A histidine flanked by valine, leucine and lysine side chains was the most distinctive residue of the helical site on the target, the flagellar protein FliJ. A 64-residue minibinder was varied against this site. All structures and binding effects described here were computed, and would need to be confirmed by experiment.

Target sequence: MKSSTERLKSVLKIREAELESAVGLLLLKKSGLHEVMEQLKELKKESASISQEMKSTNGVDESLEPMVHGRYLARLRREVMRLSKEVTGLQETVDVARSKVKSAHGRHGAVKLLITQRQEKELLQEMQKEQRQVDGDSCQRFIANEIRGEVS

Starting binder sequence: MSKETVLRLIAQLKDSLKDEPGSIEFADRLYEALISGEMSADEVSEKLIKYVLRLNGIDDFSFD

In silico complex, binder last:
């Protein structure tokens, strides 16, 4: 039969694996979020560049029709809105993953604390046992010295 | 934790936090410590996890 401390150490290993897995998932979700945020940033730059170009040419350019620019810009703006919604959704998944890491960390810490407390209690009990043996030996030595008439 | 699993976590750290100041440098130090044998897989894993916890506001309230 496993001791109470050995059972707690087995639970701790499970909690460690859960925490490690949760951290790995959080990092994966953050990487995905970062990737979409970079795409959004590039589309916003392109949209701003086209808007500025149209403004500089007073909205008419012999090499490009104004309606073609407007349709392309409208398409870019719709794509920016779509990616912005995706970023919001991905941020929510990151927040969930962070919450799971926090929960796994708490469960791991709780078991680690229980093991530490059990070990401290066991140490204190061994120290108390050793002190009682020392006190008993001193009493026996004192009694023996009194019988012989010696004092050490 | 296995050495292979820890190496995967180090790579994920670099990929996910490449815009965070010092994260790539930290990850490279963990990699070098692991490969050289200076730190065990368990020690590297612990430091990696603590770093991620700190960056995400999940602080350890322990006095240790």

In the starting model, that histidine, target His105, lay against binder Leu53 of helix 3 and Ile58 of the following loop. Binder Ile49 and Val52 together covered target Leu19, Glu20, Val23 and Leu27, and binder Asn56 hydrogen-bonded to target Lys30 and Arg98. Binder helix 1 ran along target Leu27, Lys30 and Ser31. Each candidate was made from, and compared with, the best design so far, called the baseline.

The first candidate, with lysine in place of Asp15 and glycine in place of Ser16 in binder helix 1, was predicted to be beneficial. Position 15 exchanged a hydrogen bond to target Ser31 for a salt bridge with target Glu35. Binder Ser16 had rested against target Leu27, Lys30 and Ser31, whereas glycine only grazed the last two, and binder Gln12 and Leu13 eased off target Leu27. Either charge pairing or reduced crowding may have helped. Both mutations were carried forward.

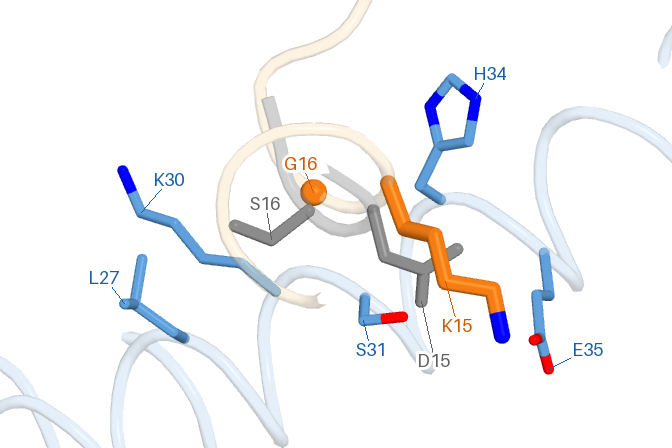
Lysine in place of binder Asp15 and glycine in place of Ser16, with old side chains gray, new ones orange, and target Leu27, Lys30, Ser31, His34 and Glu35 blue. Dashes in these pictures mark polar contacts in a single prediction; only those that persist from model to model count as bonds in the text.

With glutamine in place of binder Leu17 and arginine in place of Leu48, predicted affinity fell sharply. Leu17 in helix 1 had lain against target Lys30, and Leu48 in helix 3 had brushed target Val23 and Leu27. The candidate could not be placed reliably on the target. Losing hydrophobic side chains may have disturbed the interface or the binder's own fold.

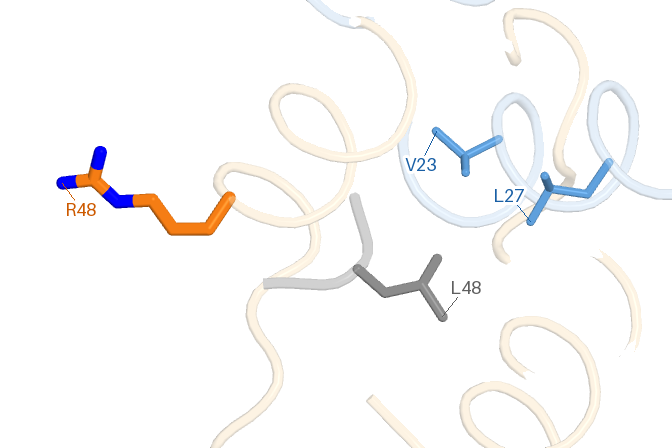
Arginine in place of binder Leu48, overlaid on the baseline pose near target Val23 and Leu27.

Glutamate in place of binder Leu13, with alanine in place of Lys18, was predicted to be strongly deleterious. Leu13 had lightly touched target Leu27, and the loop residue Lys18 had leaned on target His34. No dependable binding arrangement emerged. A charge beside a hydrophobic leucine was a plausible cause, although its effect was not isolated.

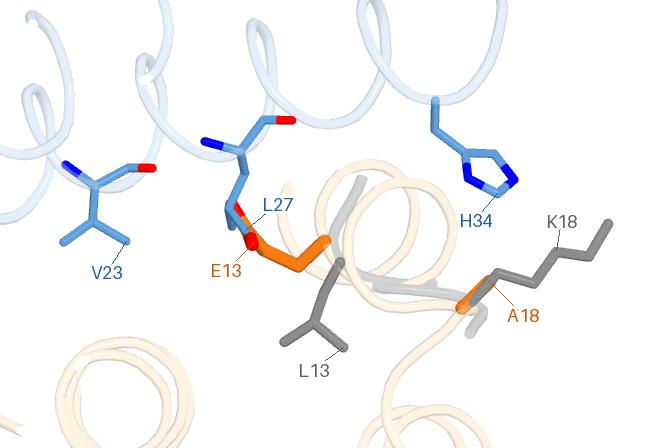
Glutamate in place of binder Leu13 and alanine in place of Lys18, overlaid on the baseline pose with target Val23, Leu27 and His34.

Arginine in place of binder Lys15 and isoleucine in place of Leu53 left predicted affinity about the same, and neither was kept. Arginine lost the salt bridge to target Glu35 and only skimmed Ser31 and His34. Isoleucine retained target His105 and reached Leu19, while binder Asp19 gained a hydrogen bond to target His34. These changes may have cancelled, or each may have mattered little.

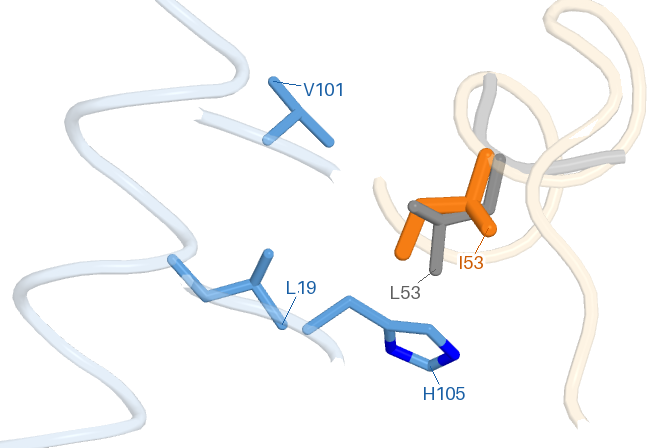
Isoleucine in place of binder Leu53, with target Leu19, Val101 and His105.

Tryptophan in place of binder Val52, together with glutamine in place of Asp60, lowered predicted affinity greatly. Val52 had fitted against target Val23 and Leu27, whereas Asp60 in the terminal loop had scarcely reached target His105. The new complex was too uncertain to interpret, but a bulky indole probably could not fit the space that valine had filled.

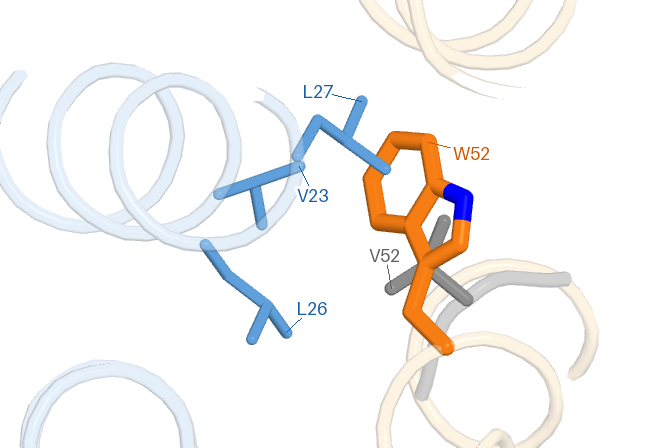
Tryptophan in place of binder Val52, with target Val23, Leu26 and Leu27.

Phenylalanine in place of binder Gln12 and leucine in place of Asp60 were predicted to be neutral. The ring settled against target Leu27, Leu28 and Ser31, which glutamine had only brushed, and binder Lys15 also met target Ser31. Binder Leu60 found no lasting partner. The added packing along helix 1 brought no net predicted gain, and the baseline stood.

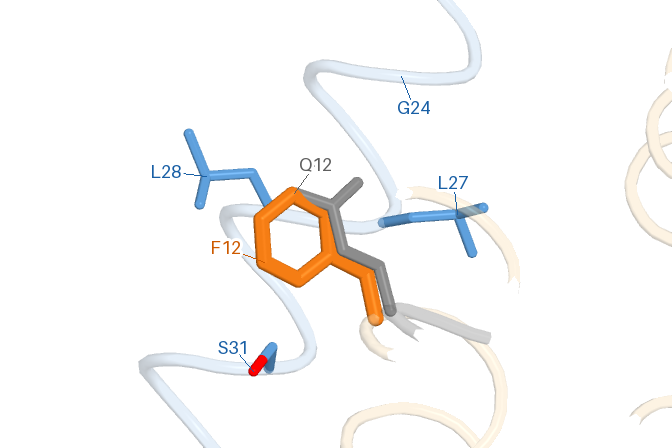
Phenylalanine in place of binder Gln12, with target Gly24, Leu27, Leu28 and Ser31.

For threonine in place of both Gly16 and Leu53 of the binder, predicted affinity fell steeply. Thr16 pressed more closely on target Lys30 and Ser31, Thr53 still met target His105, and binder Lys18 lost its contact with target His34. A branched side chain may have crowded helix 1, or the smaller, more polar residue at position 53 may have covered the histidine less well.

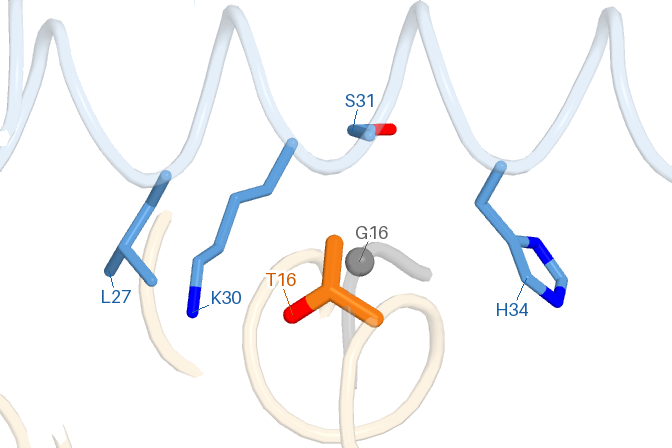
Threonine in place of binder Gly16, with target Leu27, Lys30, Ser31 and His34.

With arginine in place of binder Glu46 and leucine in place of Ile58, predicted affinity rose, and this candidate became the baseline. Position 46 in helix 3 had no stable target contact before or after. Leu58 kept target Lys102 and His105 but gave up Val101. Binder Leu53 and Phe63 now reached target Leu19, and binder Gln12 regained target Leu27. Leucine's different branching may have let the neighbouring residues settle, although the charge reversal could also have contributed.

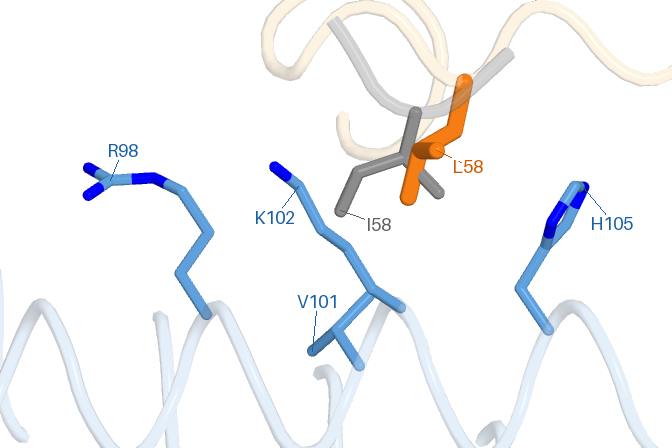
Leucine in place of binder Ile58, with target Arg98, Val101, Lys102 and His105.

Asparagine in place of binder Lys18 and histidine in place of Asp64 were predicted to be neutral and were not retained. Position 18 went from lying against target His34 to hydrogen-bonding with it. At the binder's C terminus, position 64 lost a salt bridge with target Lys112, and binder Phe63 left target His108. These tail contacts seemed dispensable, unless the new hydrogen bond compensated.

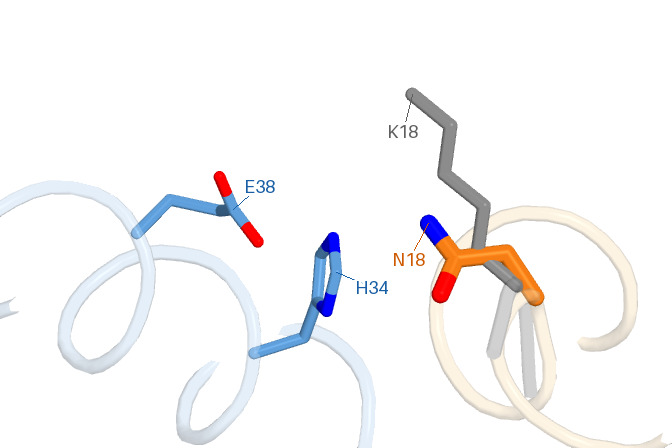
Asparagine in place of binder Lys18, with target His34 and Glu38.

Aspartate in place of binder Gln12, paired with serine in place of Lys18, was predicted to be beneficial. Gln12 had by then contacted target Leu27 and Leu28, whereas aspartate met Leu27 and Ser31. Serine largely withdrew from target His34, and binder Lys15 moved against that ring. The shorter side chains may have let helix 1 seat better, but neither could be credited alone. Both mutations entered the baseline.

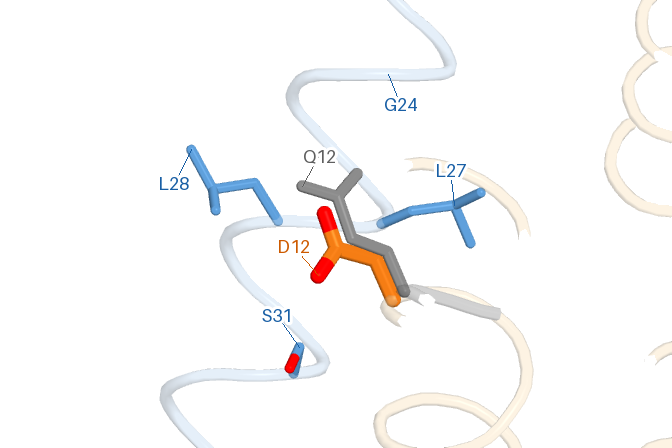
Aspartate in place of binder Gln12, with target Gly24, Leu27, Leu28 and Ser31.

Glutamine in place of binder Lys15 and tyrosine in place of Phe61 made little difference to predicted affinity, so the baseline was unchanged. Glutamine preserved the packing against target Ser31 and His34 and hydrogen-bonded to the serine's side chain and backbone. Binder position 61 remained peripheral, near target Lys112. Exposed hydrogen bonds compete with water, which may explain the lack of benefit.

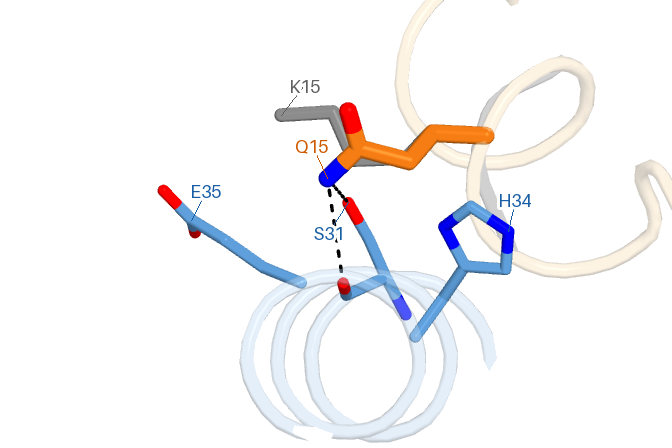
Glutamine in place of binder Lys15, with target Ser31, His34 and Glu35.

Threonine in place of binder Lys15, with leucine in place of Asp59, was predicted to be neutral and was set aside. Threonine covered target Ser31 and His34 as lysine had. Loop position 59 lost its backbone hydrogen bond to target His105, while binder Ile49 gained contact with target Leu19. That hydrogen bond therefore appeared replaceable.

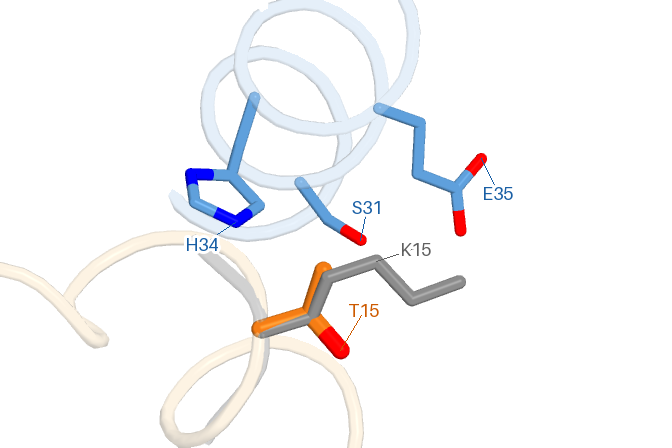
Threonine in place of binder Lys15, with target Ser31, His34 and Glu35.

Alanine in place of binder Leu9 and valine in place of Leu58 produced a large fall in predicted affinity. Position 9 in helix 1 touched the target only lightly in either form, and valine still met target Lys102 and His105. Contact with target Leu27 passed from binder Leu17 to Leu48, and contact with target Leu19 from binder Leu53 to Ile49. Both mutations removed hydrophobic bulk, possibly loosening the fold or the interface.

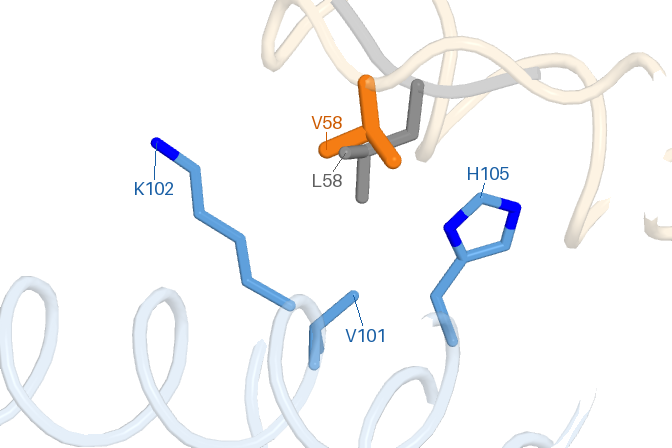
Valine in place of binder Leu58, with target Val101, Lys102 and His105.

Methionine in place of binder Gly16 and glutamine in place of Leu58 were predicted to be highly deleterious. Methionine lay on target Leu27 and Lys30, which binder Leu17 no longer reached, and binder Lys15 lost target His34. Glutamine gave up the contacts with target Lys102 and His105. Fresh packing by binder Leu9 and Ile49 apparently could not offset a crowded helix 1, a disengaged loop, or both.

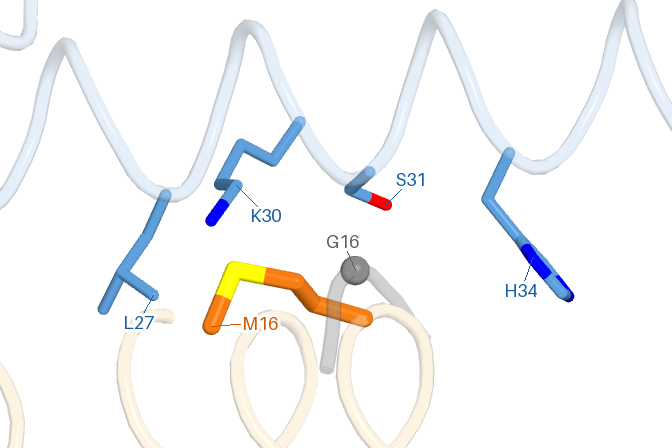
Methionine in place of binder Gly16, with target Leu27, Lys30, Ser31 and His34.

With leucine in place of binder Lys15 and proline in place of Leu48, predicted affinity dropped far below the baseline. Leu15 kept target Ser31 but not His34, position 48 lost its slight contact with target Leu27, and the binder shifted on the site. Proline lacks the backbone hydrogen that a helix requires, so distortion of helix 3 was a likely explanation.

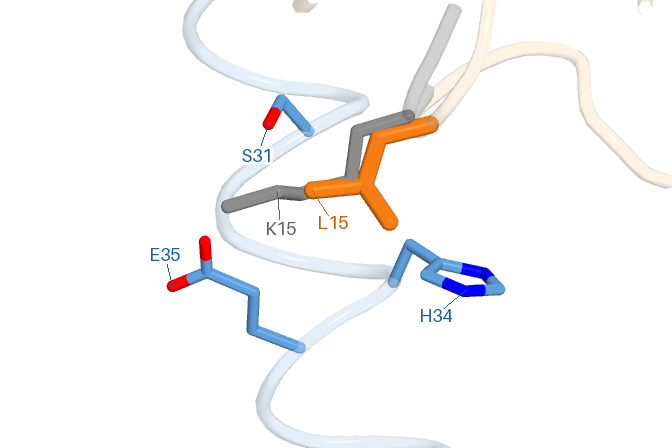
Leucine in place of binder Lys15, with target Ser31, His34 and Glu35.

Alanine in place of binder Asp59 and tryptophan in place of Phe63 were predicted to be neutral and were not adopted. Alanine maintained the backbone hydrogen bond to target His105. Phenylalanine had rested on target Gly109, whereas tryptophan spread across target Glu16, Leu19, Glu20 and His108. The contacts did not explain why this broader coverage gave no advantage.

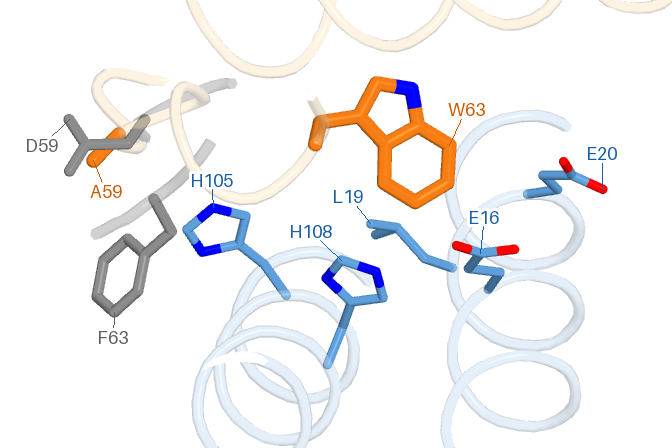
Tryptophan in place of binder Phe63 and alanine in place of Asp59, with the old binder overlaid on the new pose beside target Glu16, Leu19, Glu20, His105 and His108.

Valine in place of binder Ile24 and serine in place of Asp59 left predicted affinity essentially level, and the baseline remained. Position 24 in helix 2 made no persistent target contact in either form. Serine kept the hydrogen bond to target His105, as was reasonable for a backbone interaction. A salt bridge present in this baseline, between binder Arg46 and target Glu16, disappeared without evident cost.

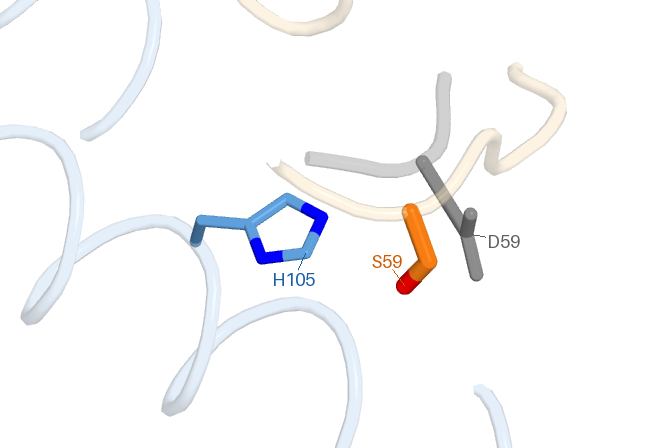
Serine in place of binder Asp59, with target His105.

Glutamine in place of binder Lys15, this time with asparagine in place of Asp59, was predicted to be neutral and was not kept. Glutamine again added hydrogen bonds to target Ser31, while asparagine lost the backbone bond to target His105. Binder Phe61 gained contact with target His108, and binder Arg46 parted from target Glu16. These polar contacts seemed readily exchangeable.

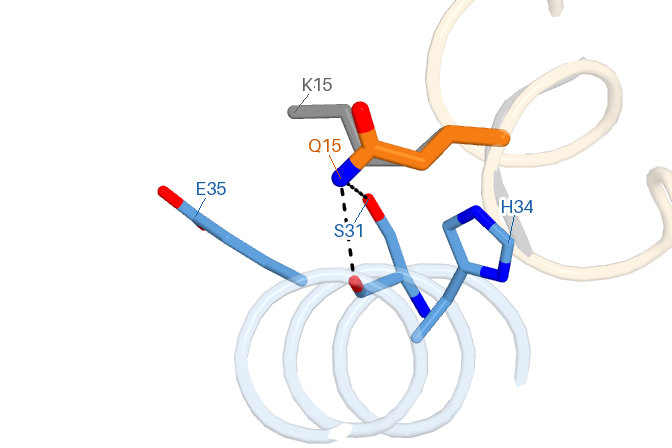
Glutamine in place of binder Lys15, beside target Ser31, His34 and Glu35.

Glutamate in place of both Leu13 and Leu53 of the binder was predicted to be severely deleterious. Glu13 stayed against target Leu27 and formed a salt bridge with target Lys30. Glu53 traded packing against target Leu19 and His105 for a hydrogen bond to the histidine. The binder moved, gaining contacts through its Met1, Leu9 and Leu48 but losing others through Asp12 and Lys15. The new polar bonds probably did not repay the cost of placing charges against hydrophobic surface.

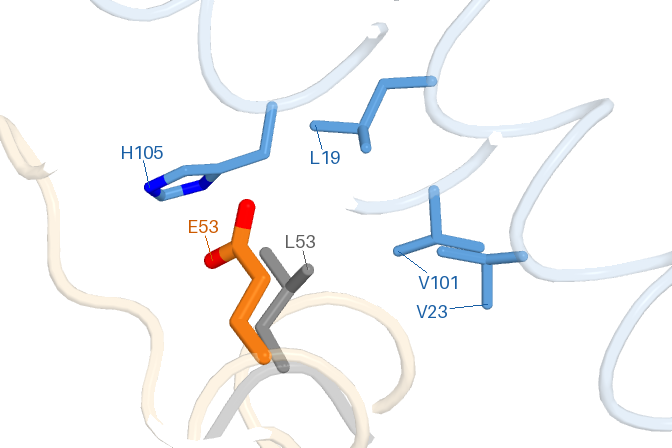
Glutamate in place of binder Leu53, with target Leu19, Val23, Val101 and His105.

The best design overall was the tenth candidate, with a predicted affinity far above that of the starting binder and a confidently modelled interface. It differed from the start by carrying Asp12, Lys15, Gly16, Ser18, Arg46 and Leu58.

Final binder sequence: MSKETVLRLIADLKKGLSDEPGSIEFADRLYEALISGEMSADEVSRKLIKYVLRLNGLDDFSFD

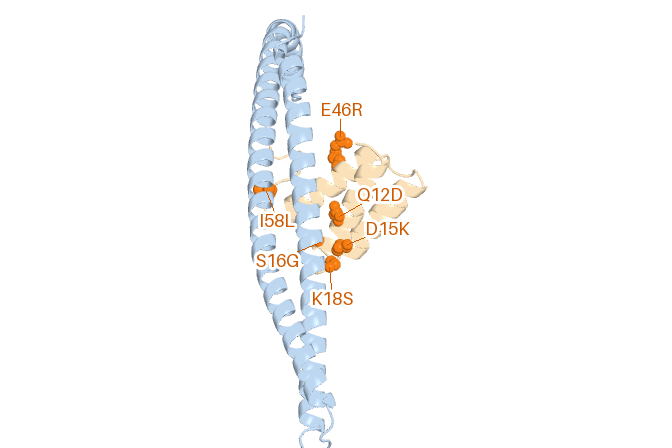
The whole final complex, with the target pale blue, the binder pale orange and the side chains that differ from the start as orange spheres.

The predictions favored medium-sized aliphatic side chains along the target's Leu19, Val23 and Leu27, supplied by binder Leu13, Leu17, Ile49, Val52 and Leu53. Around target Lys102 and His105, they favored designs with leucine at binder position 58 and leucine or isoleucine at 53. Binder Asn56 hydrogen-bonded to target Arg98 nearby, although it was never varied. Facing target Leu27 through His34, the preferred combination was glycine at binder position 16, short polar residues at 12 and 18, and lysine, glutamine or threonine at 15.

Because mutations came in pairs, the features to avoid were inferred. The predictions disfavored candidates with charged or polar residues replacing the binder's interface leucines, smaller residues at positions 9 and 58 together, added bulk at 16 or 52, or proline in helix 3. Extra hydrogen bonds and larger aromatic rings at the edges brought no net predicted gain, and the binder's tail from position 59 onward tolerated varied side chains. Above all, the predictions favored a close-fitting hydrophobic face on intact helices.